The starting design was a 125-residue nanobody modelled against the protein yippee-like 4. Every structure described here, and every gain, loss or tie, is a computational estimate, not a measurement.

Target sequence: MPSCDPGPAPACLPTKTFRSYLPRCHRTYSCVHCRAHLAKHDELISKSFQGSHGRAYLFNSVVNVGCGPAEQRLLLTGLHSVADIFCESCKTTLGWKYEQAFETSQKYKEGKYIIEMSHMVKDNGWD

Starting nanobody: EVQLLESGGGLVQPGGSLRLSCAASGRTDNIALMGWFRQAPGKGREFVATINWKGGRTYYGDSVKGRFTISRDNSKNTAYLQMNSLRAEDTAVYYCAAVRVPLGIEDAFPQFDYWGQGTQVTVSS

Residues are numbered sequentially along each chain, not by an antibody scheme. The nanobody's CDR3 loop lay along the target's S48 to S52 stretch, with E106, D107 and F109 making backbone hydrogen bonds there. D107 also reached the target's L76 and T77, hydrogen bonded to its Y98 and formed a salt bridge with its K109. From CDR2, N52 bonded to the backbone of target L76, Y59 rested on target L74 and G78, and R57 paired with target E103. L33, in CDR1, leaned on target L76.

Each mutant was compared with its parent, the best design up to that point. Swaps always refer to nanobody positions.

## Mutant 1: T50G/R57E

The predicted effect of T50G/R57E on binding was a large reduction. In CDR2, T50 had only grazed the target's L74, while R57 had formed a salt bridge with its E103. The mutant could not be placed on the target with confidence. Glutamate may have been repelled by E103, and glycine may have loosened CDR2, but the two effects could not be separated.

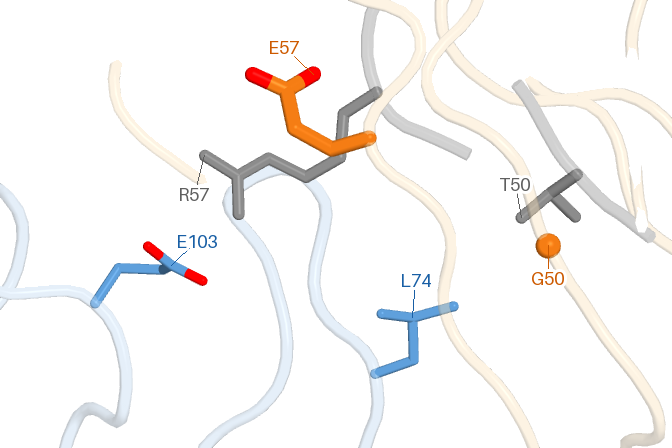
R57E and T50G near target L74 and E103, with old side chains in gray, new ones in orange and target residues in blue. These views use one predicted model apiece and draw its polar contacts as dashes; the discussion ignores those that don't recur across predictions.

## Mutant 2: P110V

Following P110V, the complex was predicted to be more stable, and this mutant became the parent. Both proline and valine rested against the target's L75, and neighboring Q111 lost its hydrogen bond to the backbone of target S52. The contacts did not explain the gain, though a branched hydrophobic side chain is a natural fit beside leucine.

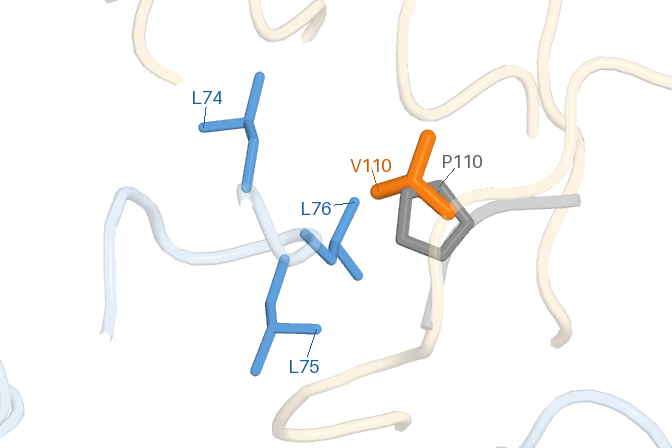
P110V beside target L74, L75 and L76.

## Mutant 3: N52Y/V110G

Carrying N52Y/V110G, the nanobody was expected to attach far less firmly. N52 had bonded to the backbone of target L76 and V110 had covered target L75, but no reliable arrangement emerged for the mutant. Glycine removed a hydrophobic side chain and tyrosine added a bulky ring, and either could have been responsible.

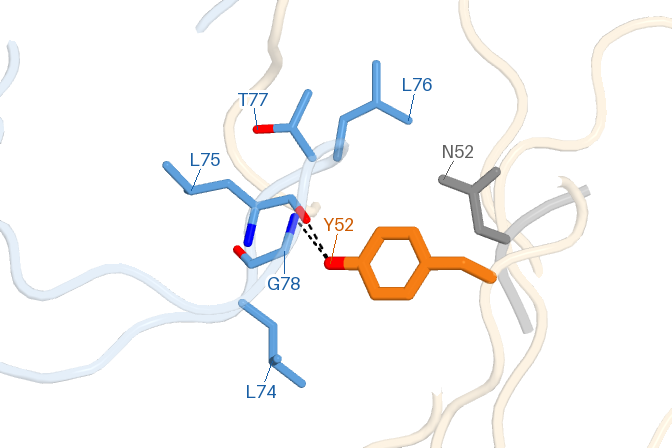
N52Y beside the target stretch from L74 to G78.

## Mutant 4: D107Y/F109H

With D107Y/F109H engineered in, the nanobody was modelled as a much looser partner, with no dependable position on the target. D107 had tied together the target's L76, T77, Y98 and K109 through hydrogen bonds and a salt bridge, while F109 had lain against its G51, S52 and W96. A large, uncharged tyrosine could hardly reproduce the aspartate's network, making it the likelier culprit, although the more polar histidine may have contributed.

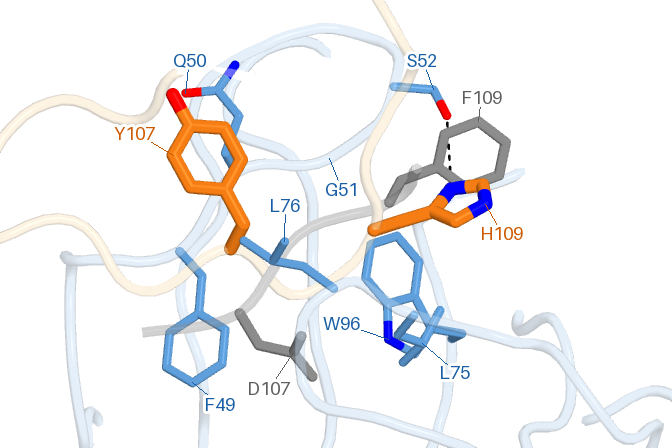
D107Y and F109H among target F49, Q50, G51, S52, L75, L76 and W96.

## Mutant 5: P102R

With P102R in place, predicted engagement of the target was worse than the parent's. This CDR3 proline had just brushed target Q50, and arginine only brushed Q50 and L76. Elsewhere, F109 and V110 gained contacts, but L33 and N52 let go of target L76 and I105 left target S48. Such scattered changes suggested that the rigid proline had helped shape the loop.

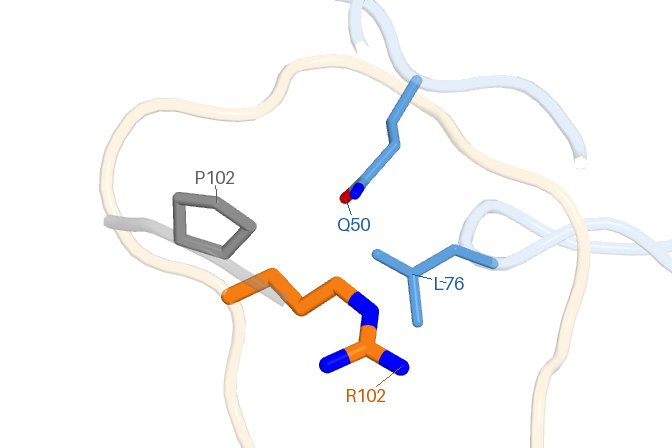
P102R near target Q50 and L76.

## Mutant 6: Y59N/I105W

Y59N/I105W brought a large reduction in computed binding. Y59 had covered the target's L74 and G78 and bonded to its L79 backbone, whereas the shorter asparagine scarcely reached them. Tryptophan kept isoleucine's contacts with target S48, F49 and Q50 and added target R55, and V110 picked up target L76. Losing the tyrosine was the more visible damage, though the tryptophan's bulk could also have hurt.

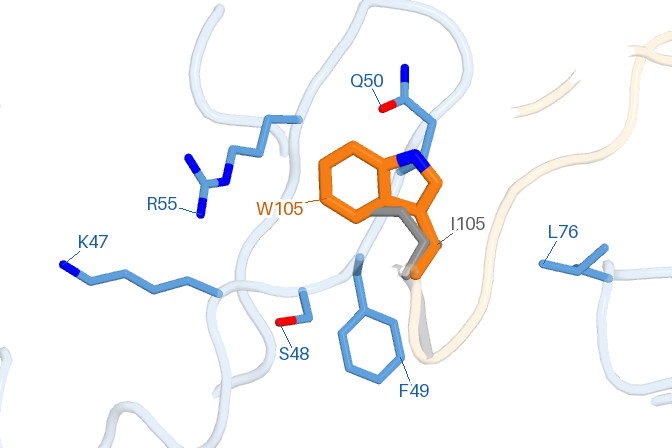
I105W near target K47, S48, F49, Q50, R55 and L76.

## Mutant 7: G104L

After G104L, the modelled complex was less stable. Glycine and leucine alike made only glancing contact with target S48, so the contacts offered no explanation. Glycine can adopt backbone angles that leucine disfavors, and CDR3 may have needed that freedom here.

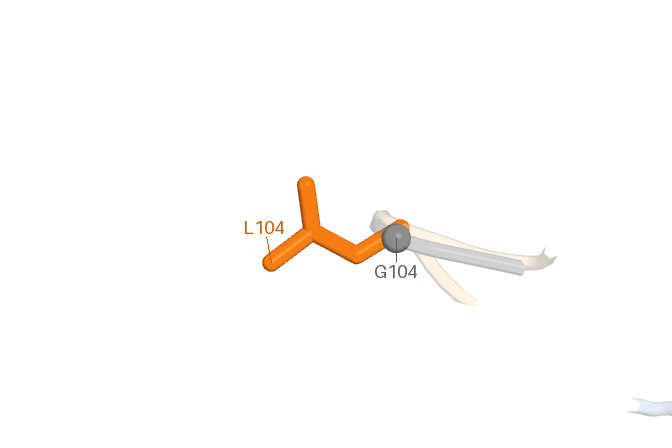
G104L, with no target residue close enough to be drawn.

## Mutant 8: I105V/A108Y

The nanobody carrying I105V/A108Y was predicted to hold on far less firmly. I105 had lain across the target's S48, F49 and Q50. A108 had sat against target Q50 and L76, sharing a backbone hydrogen bond with the latter. Valine trimmed one side chain slightly, tyrosine enlarged the other greatly, and the mutant found no convincing binding position.

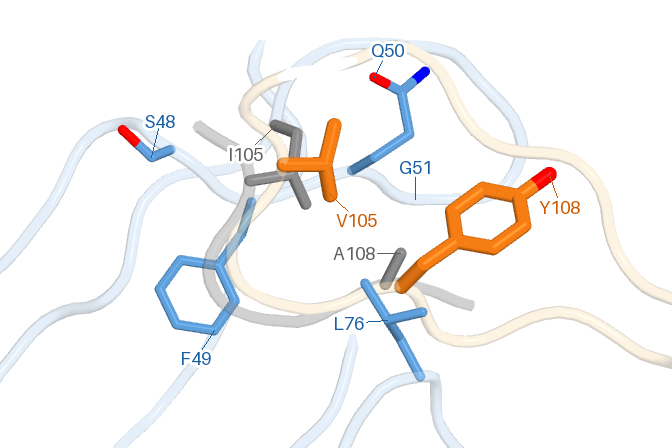
I105V and A108Y near target S48, F49, Q50, G51 and L76.

## Mutant 9: A108Y

A108Y alone made the nanobody a much looser partner in the predictions, again without a trustworthy placement. This swap was therefore enough to account for the previous result, leaving the effect of I105V unknown. Alanine's methyl group fitted between the target's Q50 and L76, where an aromatic ring probably had no room.

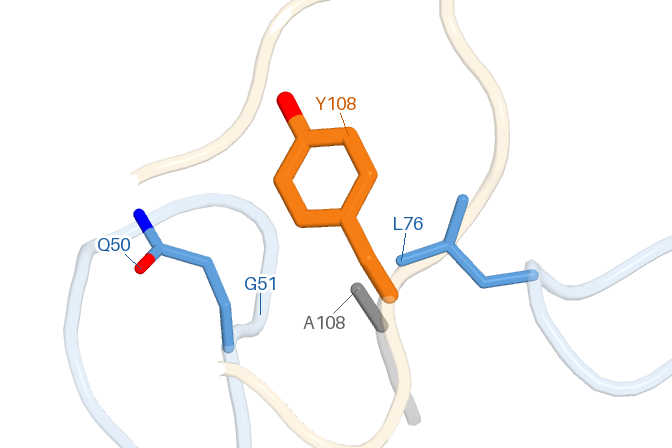
A108Y beside target Q50, G51 and L76.

## Mutant 10: R57S/Y59L

With R57S/Y59L, the target was predicted to be engaged less well than by the parent. R57 had touched target E103 and bonded to the backbone of target T77, while serine made no lasting contact. Leucine gave up Y59's contact with target G78 and its bond to target L79, and only skimmed target L74. N52 also lost its bond to target L76. CDR2 thus lost much of its hold, though the blame could not be divided.

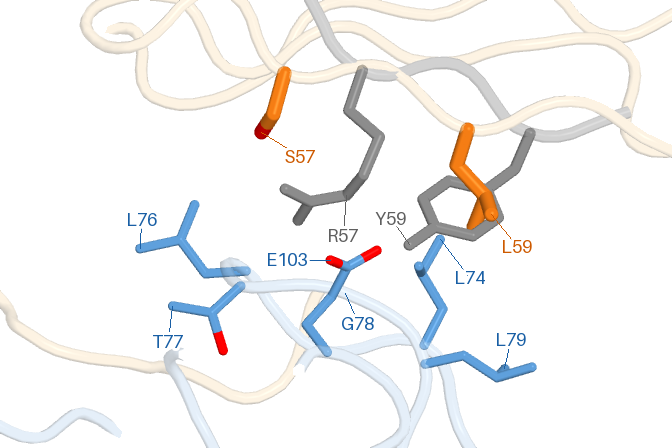
Y59L and R57S near target L74, L76, T77, G78, L79 and E103.

## Mutant 11: L33N/N52P

The computed effect of L33N/N52P was roughly neutral, and the parent was kept. Asparagine barely reached target L76, where leucine had rested, and proline lost N52's bond to that residue. However, the nanobody's A32 took up contact with L76. F109 traded the target's Q50, G51 and S52 for its L75 and V82. These new contacts may have offset the losses.

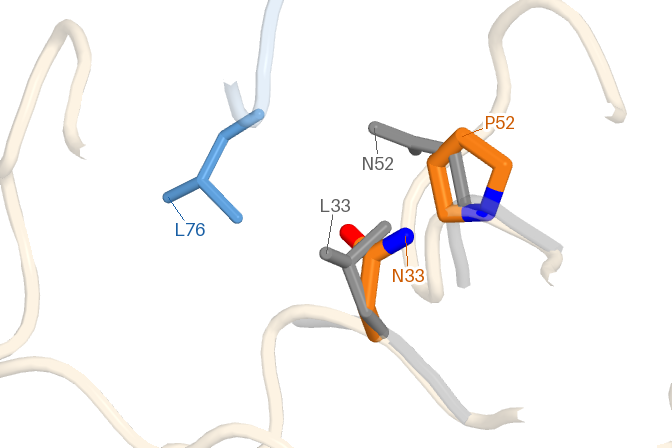
L33N and N52P near target L76.

## Mutant 12: G55S/R57S

Following G55S/R57S, the predicted complex was more stable, and both swaps passed into the new parent. Position 55 made no persistent contact before or after, and serine at 57 gave up arginine's contacts with target T77 and E103, so the interface did not explain the gain. The arginine was evidently dispensable here, which pointed to Y59L as the likelier problem in mutant 10.

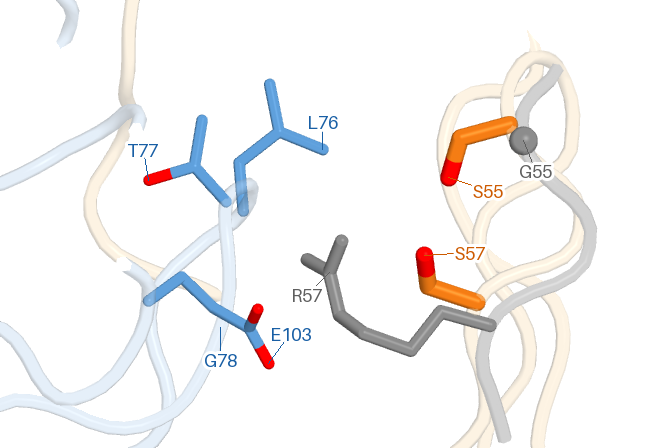
R57S and G55S near target L76, T77, G78 and E103.

## Mutant 13: P102L

Carrying P102L, the nanobody was expected to bind much less firmly. Like proline, leucine hardly touched target Q50. The backbone of G104 gained a hydrogen bond to target S48, but N52 lost its bond to target L76. With both a charged and a hydrophobic replacement faring worse, the proline's constraint on the backbone seemed to be what mattered.

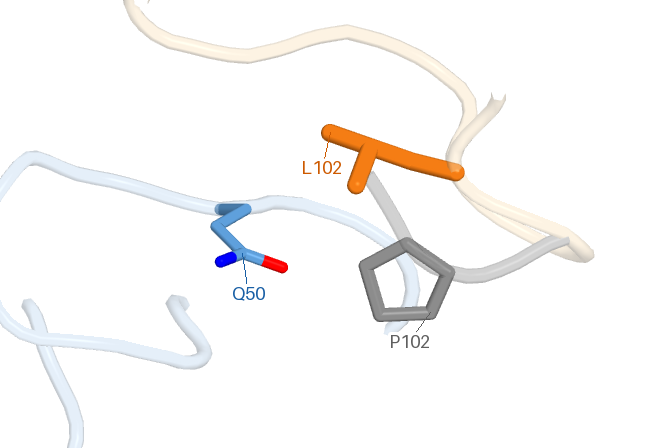
P102L near target Q50.

## Mutant 14: V101A/P102L

Introducing V101A/P102L gave a far looser partner in the model. Alanine lost valine's faint contact with target L76, while leucine now settled against target Q50. F109 gained target L75 but left target G51 and S52, and I105 left target S48. Shrinking the neighboring residue did not rescue P102L, consistent with a problem of loop shape.

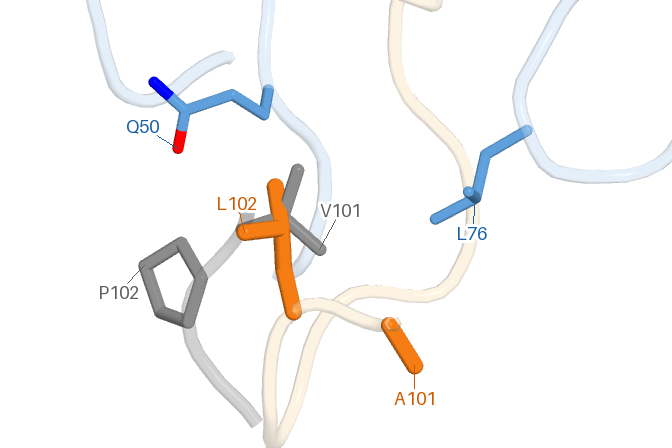
P102L and V101A near target Q50 and L76.

## Mutant 15: N52R/F109Y

With N52R/F109Y in place, modelled engagement fell below the parent's. Arginine lay against target T77 instead of bonding to the backbone of target L76. Tyrosine preserved phenylalanine's backbone bond to target Q50 and its contacts with target G51, S52 and W96, while I105 slipped off Q50. The arginine changed more at the interface, but neither swap was tested alone.

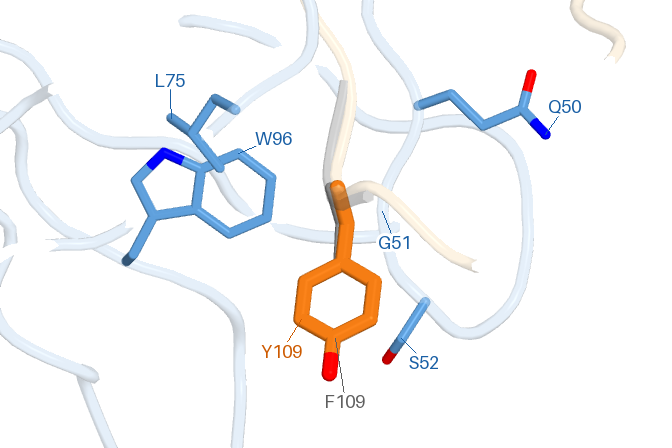
F109Y near target Q50, G51, S52, L75 and W96.

## Mutant 16: N52L/F109P

The predicted effect of N52L/F109P was an improvement, and both swaps were kept. Leucine exchanged the bond to target L76 for packing against the target's T77, G78 and E103. Around it, S55 and S57 formed hydrogen bonds to E103, and Y59 bonded to the backbone of target L79. Proline, which has no backbone NH, lost the bond to target Q50 and the contact with target S52, but still rested on target G51 and W96. A better-seated CDR2 and a stiffer CDR3 could both have helped.

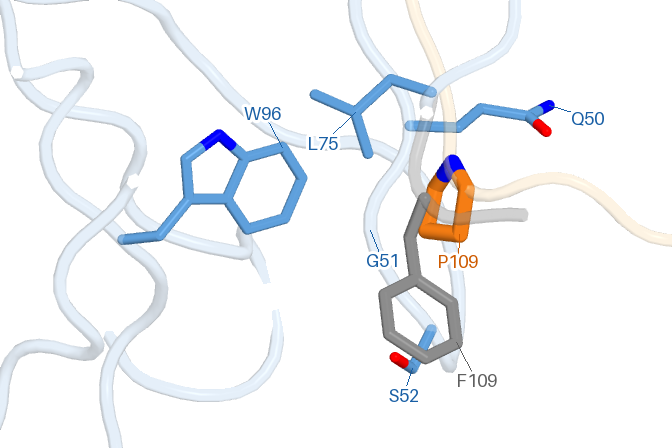
F109P near target Q50, G51, S52, L75 and W96.

## The final design

The best design overall was mutant 16, carrying N52L/G55S/R57S/F109P/P110V. Its interface was modelled with confidence, and its predicted binding was far better than the starting design's.

Final nanobody: EVQLLESGGGLVQPGGSLRLSCAASGRTDNIALMGWFRQAPGKGREFVATILWKSGSTYYGDSVKGRFTISRDNSKNTAYLQMNSLRAEDTAVYYCAAVRVPLGIEDAPVQFDYWGQGTQVTVSS

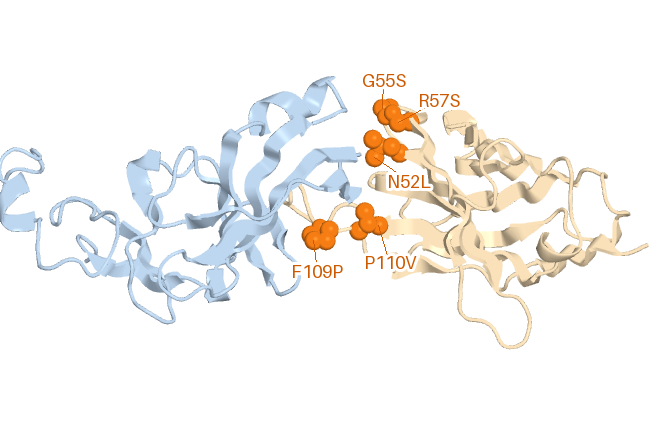
The whole final complex, with the target in pale blue, the nanobody in pale orange and the side chains that differ from the start as orange spheres.

## What this target wants

The predictions favored keeping the middle of CDR3 intact. There, I105 lay across the target's S48 to Q50, E106 hydrogen bonded to its S46, S48 and Y108, and D107 placed a short acidic side chain among its T77, Y98 and K109. Position 108 seemed to need a small residue such as alanine. Proline at 102 and glycine at 104 beat the replacements tried, probably by supporting the loop's shape.

Hydrophobic side chains suited the target's L74 to L76 patch, with valine at 110 the only gain traced to a single swap. Proline at 109 against target W96 and leucine at 52 against target T77 and G78 were favored as a pair. The rest of CDR2 did best with serines at 55 and 57 offering hydrogen bonds to target E103, and tyrosine at 59 reaching target L74 and L79.

The predictions argued most directly against a bulky ring at 108, replacing P102, or putting leucine at 104. On the weaker evidence of paired swaps, they also discouraged losing D107 or Y59, stripping the side chain from 110, and placing an acidic residue at 57 beside the target's E103.